The target is a bacterial DUF4031 domain-containing protein.

Target sequence: MAVYVDPIFDHGEKGLWCHLTGESMEELHTFAKQLGLRRIWFQPKSIPHYDLNPYLRQLAVENGAIPLSRKEFVKKVREMKAQWGE

Starting nanobody (VHH), numbered sequentially along the chain: QVQLQESGGGLVQPGGSLRLSCAASGFTFSDAYMSWVRQAPGEGREWVSGIDPGGDSTDYADSVKGRFTIARDNVKNTLYLLMDSLKSDDTAVYYCAKFSTINGRVPPDAKPSWGQGTQVTVSS

In silico complex, binder last:
Amino acid sequence: MAVYVDPIFDHGEKGLWCHLTGESMEELHTFAKQLGLRRIWFQPKSIPHYDLNPYLRQLAVENGAIPLSRKEFVKKVREMKAQWGE
Amino acid sequence: QVQLQESGGGLVQPGGSLRLSCAASGFTFSDAYMSWVRQAPGEGREWVSGIDPGGDSTDYADSVKGRFTIARDNVKNTLYLLMDSLKSDDTAVYYCAKFSTINGRVPPDAKPSWGQGTQVTVSS
């Protein structure tokens, strides 16, 4: 089971966020719940993910989330979507 | 009223060191998650480092890991950034940022309060 985070980016008025995603949606939602995120915050389109502020990113990494560069993160998501699409 | 005042910036040569400070008032400093964020000319803000309210847990952007150290003094209500092995790419205005906590946690939708910034210039 693996969940991933990318770097924190400036999203203008939306603030500073990174993305949390996972190899399966069940594992992603379970991990997010342990961080105190509510299921309603899940964003299923584009990259299925939760947004994390810097505090939550730090907590996620401490609890086993794998930090990836943006390039690595995009590649990982493409690989996972190919597997899910079958 | 939240007030954050950065200091300690300046001109240094590559490989040099600086210590930035952020004096905080108008809130309970020991209850806040604190961060350093920097902005180079013409660019967006780049998150640099963060530290939990108690100071026990820290995090860093990959670009500064191993070179920068975040620290806090909850008696003096001051946040620090110790910068070593400075590179030209570290040239930026550095801001401290305060995230409020509720029950010891930063809410997912929290927005930071910002300081005024201090300029760091790394050039030979």

All structures and outcomes here are computed rather than measured, and real binding may differ.

The first mutant carries F99W in CDR3, where the binder's Phe99 rests against target Pro54. The substitution is predicted to improve binding, and this mutant becomes the baseline. Trp99 keeps the proline contact and reaches target Leu16, which now also meets the binder's framework Val37. The larger ring probably fills nonpolar space that phenylalanine leaves open.

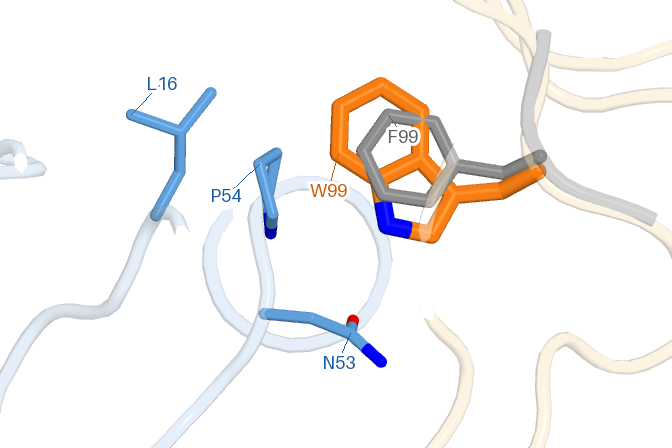
F99W, with the old side chain in gray, the new one in orange, and target Leu16, Asn53 and Pro54 in blue. Dashes in these pictures mark polar contacts in a single prediction; the discussion ignores those that don't recur across predictions.

V106L lengthens a CDR3 valine that lies against target Tyr55. This mutant is a far poorer predicted binder than the baseline. Leu106 only grazes target Trp41, and although some contacts form elsewhere, binder Arg105 loses its hydrogen bond to the backbone of target Leu35 and binder Pro108 leaves target Leu56. The longer side chain appears to unseat the loop.

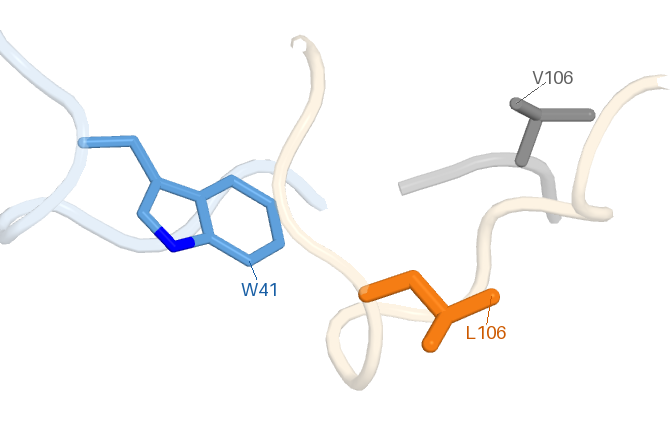
V106L near target Trp41, with the old binder superposed on the new pose.

V106I replaces the same valine beside target Tyr55 while keeping its β-branching. The change is computed to be unfavorable. Ile106 contacts target Asn53 instead of Tyr55, and the bond from binder Arg105 to target Leu35 is again lost, suggesting that even one extra carbon is hard to accommodate.

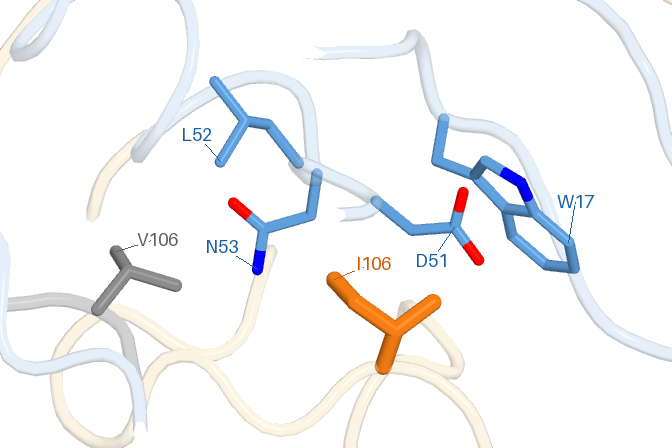
V106I with target Trp17, Asp51, Leu52 and Asn53, the old binder overlaid on the new pose.

In CDR3, Pro108 sits among target Leu37, Trp41 and Leu56, and P108W puts a large aromatic there. The mutant is predicted to bind better and becomes the baseline, now F99W/P108W. Trp108 retains those contacts, adds target Trp17 and hydrogen-bonds to the backbone of target Asp51, while its own backbone bonds to target Asn53. The indole likely fills this hydrophobic pocket more completely, and tryptophan brings NH groups that proline lacks.

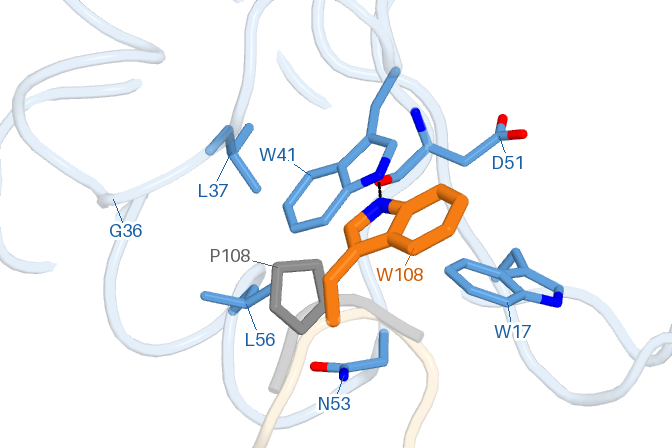
P108W among target Trp17, Leu37, Trp41, Asp51, Asn53 and Leu56.

W108M exchanges that indole, with its pocket contacts and bond to target Asp51, for a flexible thioether. It is predicted to impair binding. Met108 touches target Trp17, Trp41, Asp51 and Leu56 and keeps the backbone bond to Asn53, but loses the Leu37 contact and the Asp51 hydrogen bond. A slimmer chain seems to replace the ring only in part.

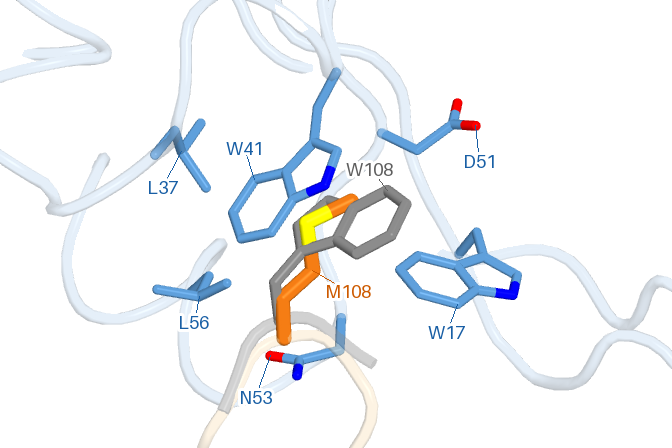
W108M and the surrounding target Trp17, Leu37, Trp41, Asp51, Asn53 and Leu56.

D59N neutralizes CDR2 Asp59, which forms a salt bridge with target Arg57 and lies against target Gln58. Predicted binding is about the same, and the baseline is kept. Asn59 stays against Gln58 without the salt bridge, and framework Arg45 also loses its salt bridge to target Asp10 and its bond to the backbone of target Gly12. Neither ion pair appears essential.

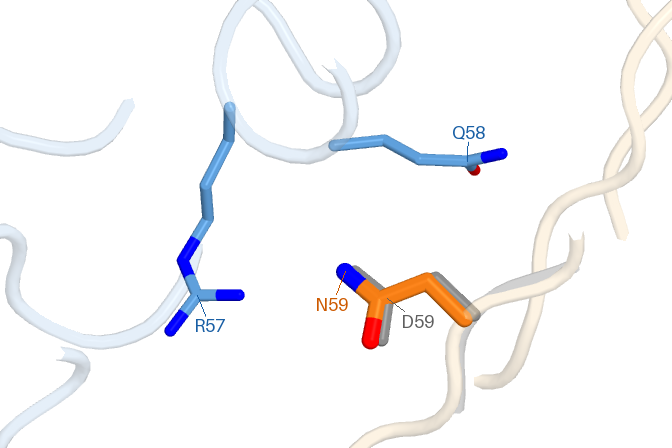
D59N beside target Arg57 and Gln58.

The binder's Arg105, in CDR3, bonds to the backbone of target Leu35 and leans on target Tyr55; R105M removes its charged tip. The substitution is computed to be neutral and is not retained. Met105 contacts target Tyr55 and Leu59, and the backbone of binder Gly104 gains a hydrogen bond to Tyr55. These gains may offset the lost bond to Leu35.

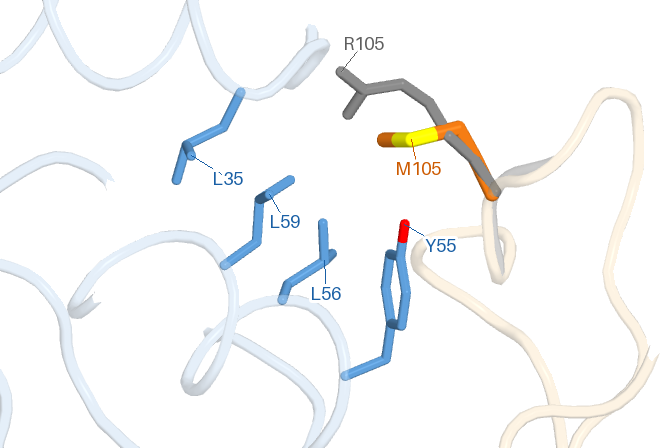
R105M with target Leu35, Tyr55, Leu56 and Leu59.

W108V places a small branched residue where the binder's tryptophan spans target Trp17, Leu37, Trp41 and Leu56. This is predicted to destabilize the complex. Val108 still meets Leu37, Trp41 and Leu56, but not Trp17, and the hydrogen bonds to target Asp51 and Asn53 disappear. Its contacts match those of the original proline, so hydrophobicity without reach is probably insufficient.

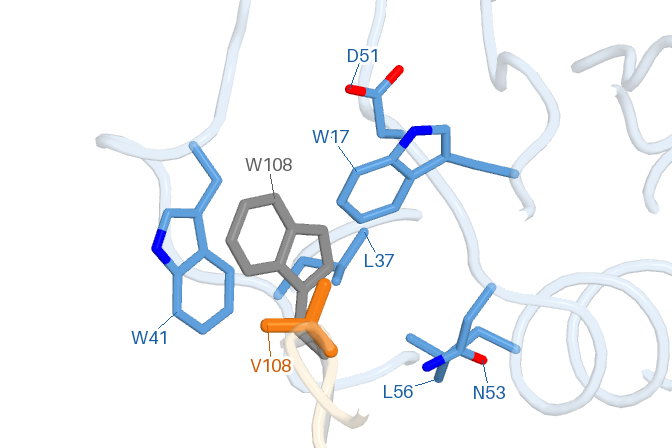
W108V amid target Trp17, Leu37, Trp41, Asp51, Asn53 and Leu56.

Y33E introduces an acid in CDR1, where Tyr33 covers target Pro54, Tyr55 and Gln58 and hydrogen-bonds to Gln58. The mutant is predicted to bind far worse. It cannot be placed reliably on the target, so no new contacts can be assigned. A plausible cause is the exchange of a broad ring for a charge against a largely nonpolar helix surface.

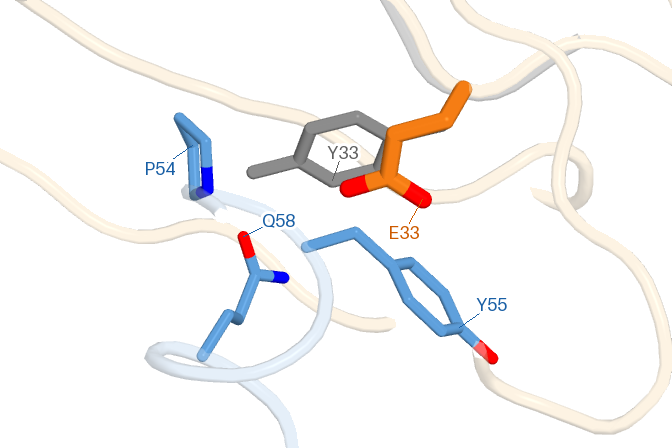
Y33E superposed on the baseline pose, with target Pro54, Tyr55 and Gln58.

With Y33V, the same ring over target Pro54, Tyr55 and Gln58 gives way to a small nonpolar side chain. The result is computed to be strongly unfavorable. Val33 reaches only Tyr55. Since valine carries no charge, losing the tyrosine's coverage of the helix seems enough to cause a large penalty.

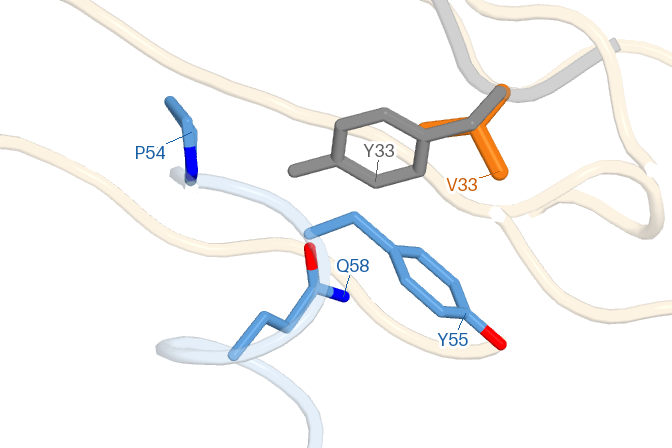
Y33V facing target Pro54, Tyr55 and Gln58.

T58A trims CDR2 Thr58, which has only marginal contact with target Gln58. Predicted binding is essentially unchanged, and threonine stays. Ala58 is just as peripheral; elsewhere, binder Lys111 gains a bond to the backbone of target Glu13 and binder Trp108 loses contact with target Leu37. The threonine side chain probably contributes little.

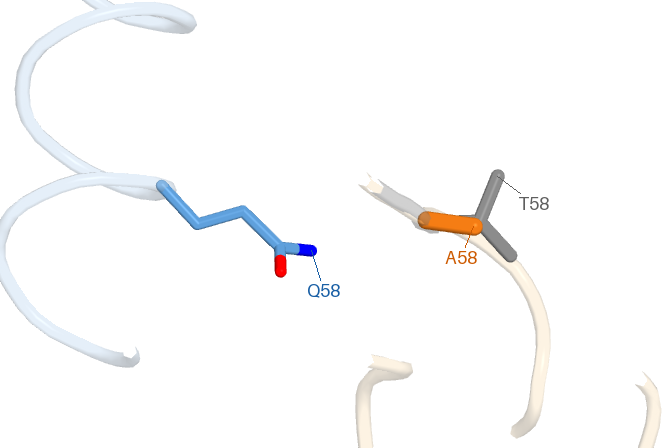
T58A next to target Gln58.

V106Y puts an aromatic ring in place of the CDR3 valine that contacts target Tyr55. The mutant is a poorer predicted binder. The nanobody shifts and Tyr106 settles against target Trp41. Despite new contacts elsewhere in the loop, binder Arg105 parts from target Leu35 and Tyr55, and binder Pro107 loses its backbone bond to target Asn53. Like leucine and isoleucine, tyrosine seems to disturb the loop's fit, although size alone does not explain why leucine fares worst.

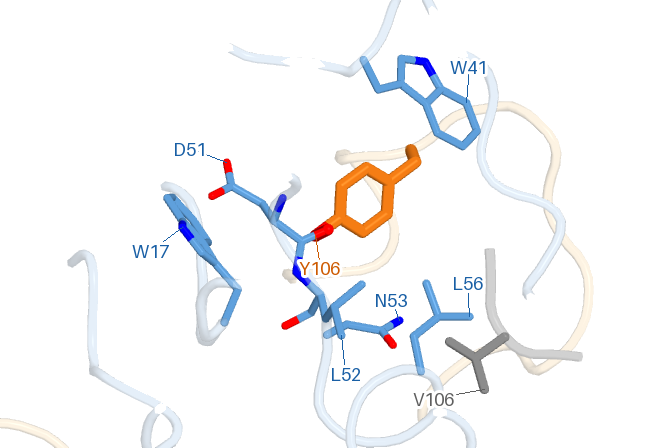
V106Y near target Trp17, Trp41, Asn53 and Leu56, with the old binder aligned to the new pose.

I51H alters CDR2 Ile51, which just brushes target Gln58. This mutant is predicted to bind about as well as the baseline and is not carried forward. His51 makes the same glancing contact, consistent with a position that has little role at the interface.

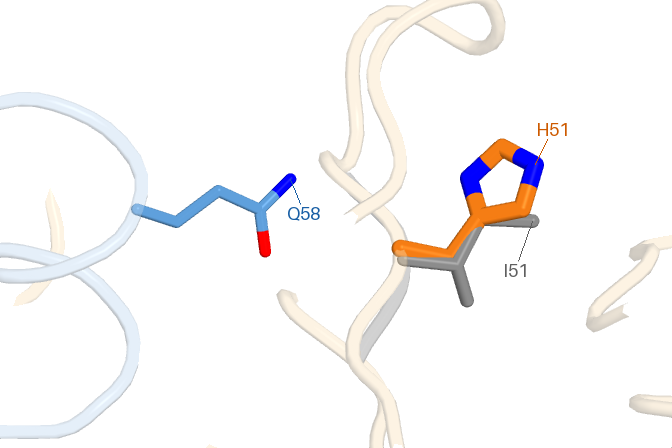
I51H alongside target Gln58.

D59L makes binder Asp59, the partner of target Arg57 and Gln58, hydrophobic. It is predicted to destabilize the complex severely. The binding pose moves, with the new leucine lying on target Tyr55, Gln58, Leu59 and Glu62. Binder Trp47 and Tyr60 gain contacts, but binder Tyr33 loses its hold on target Pro54 and Gln58. Because asparagine is tolerated, polarity at this position probably matters more than charge, and leucine may draw the binder into a different register along the helix.

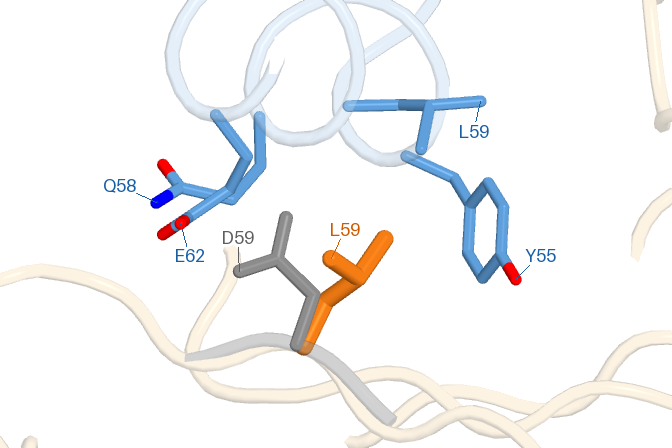
D59L with target Tyr55, Gln58, Leu59 and Glu62, the old binder superposed on the new pose.

G104F adds a bulky side chain to CDR3 Gly104, which scarcely contacts target Tyr55. Binding is predicted to be greatly impaired. Phe104 lies on Tyr55 and bonds through its backbone to target Asn53, while binder Pro107 loses its own bond to Asn53 and moves against target Leu37 and Trp41. Binder Arg105 and Val106 lose their links to target Leu35 and Tyr55, respectively. Glycine's small size or backbone freedom may be needed for the loop's arrangement.

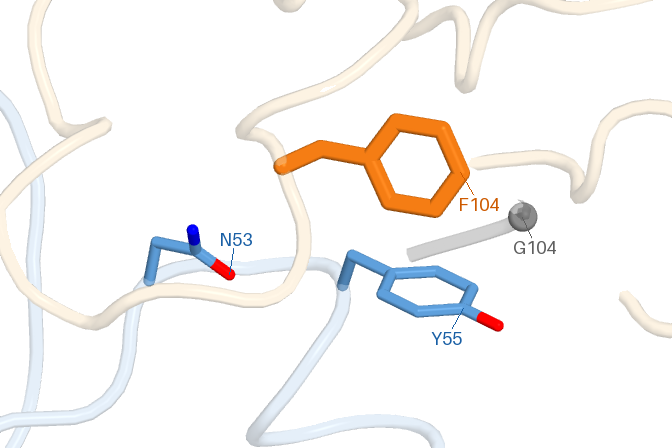
G104F beside target Asn53 and Tyr55, with the old binder overlaid on the new pose.

Y33F removes only the hydroxyl from binder Tyr33, which rests on target Pro54, Tyr55 and Gln58 and bonds to Gln58. The computed effect is negligible, so tyrosine remains. Phe33 preserves the ring contacts without the hydrogen bond. Taken with the glutamate and valine mutants, this points to the aromatic ring as the important feature.

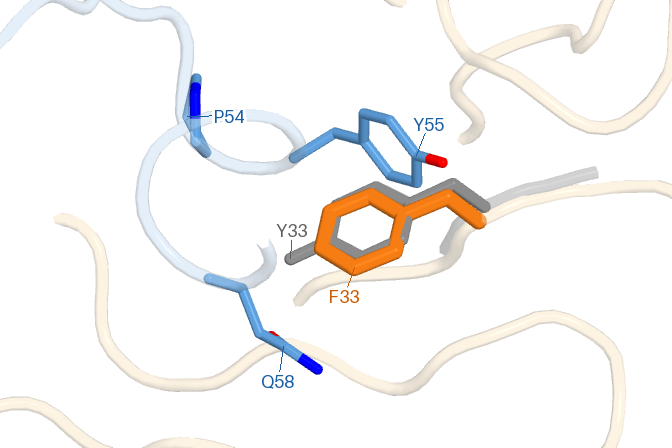
Y33F against target Pro54, Tyr55 and Gln58.

W108D introduces a short acid where binder Trp108 fills the pocket of target Trp17, Leu37, Trp41 and Leu56. The mutant is predicted to bind much worse. Asp108 contacts only Trp41 and keeps none of the hydrogen bonds. A carboxylate is probably costly to bury among these nonpolar residues, and nearby target Asp51 may repel it.

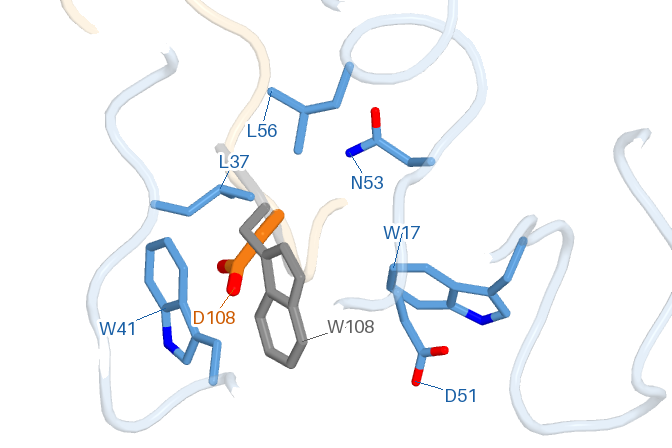
W108D with target Trp17, Leu37, Trp41, Asp51, Asn53 and Leu56.

W108N substitutes a neutral amide for the same pocket tryptophan, which also bonds to target Asp51 and Asn53. This is computed to be unfavorable, though less so than aspartate. Asn108 touches target Trp17, Leu37, Trp41 and Leu56, keeps the hydrogen bonds and adds another to the Asn53 backbone. The contacts alone do not explain the loss; the small amide may simply bury less nonpolar surface.

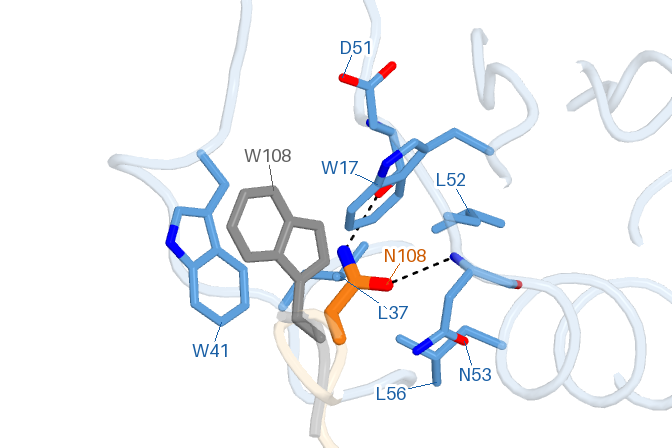
W108N among target Trp17, Leu37, Trp41, Asp51, Asn53 and Leu56.

D52F replaces CDR2 Asp52, which only skims target Gln58 in the baseline; in the starting design it bonds to Gln58 and sits near the like charge of target Glu62. The substitution is predicted to stabilize the complex and joins the baseline. Phe52 lies across target Tyr55, Gln58, Leu59 and Glu62. The ring likely extends coverage of the helix that binder Tyr33 engages, and removing an acid near Glu62 may also help.

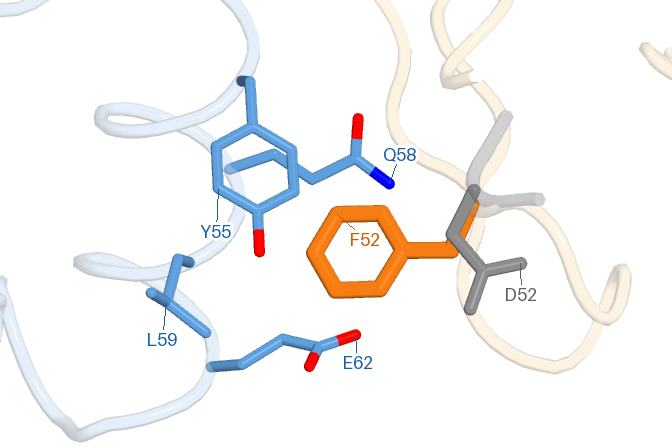
D52F with target Tyr55, Gln58, Leu59 and Glu62.

The best design overall is F99W/P108W/D52F, a far better predicted binder than the starting nanobody, with a confidently modelled interface.

Final sequence: QVQLQESGGGLVQPGGSLRLSCAASGFTFSDAYMSWVRQAPGEGREWVSGIFPGGDSTDYADSVKGRFTIARDNVKNTLYLLMDSLKSDDTAVYYCAKWSTINGRVPWDAKPSWGQGTQVTVSS

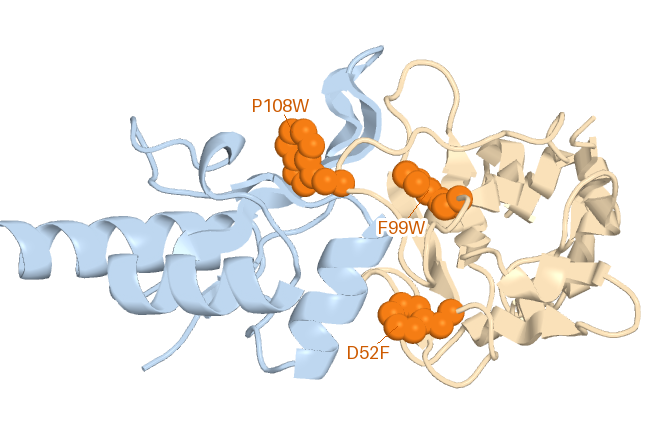
The final complex, with the target in pale blue, the binder in pale orange and the side chains that differ from the start as orange spheres.

The predictions favor aromatic side chains on two parts of this target. One is the pocket of target Trp17, Leu37, Trp41 and Leu56, where tryptophan at binder position 108 combines bulk with a hydrogen bond to the backbone of target Asp51 and outperforms every smaller residue tried. The other is the target helix from Pro54 to Glu62, which is best covered by tyrosine or phenylalanine at binder position 33 and phenylalanine at 52. Tryptophan is also preferred to phenylalanine at binder position 99, against target Pro54, although in the final model it is binder Val37 that contacts target Leu16.

Around these anchors, the models favor keeping the binder's Gly104 and Val106, which appear to seat CDR3, and a polar aspartate or asparagine at 59. Framework Arg45 and Trp47 contact target Asp10 and Ile8, respectively, but are untested by substitution. Binder positions 51, 58 and 105 each tolerate the replacement tried, without gain. The changes to avoid in the binder are an acid or other small residue at 108, loss of the ring at 33, leucine at 59, and added bulk at 104 or 106, where new contacts come at the expense of those made by neighboring residues.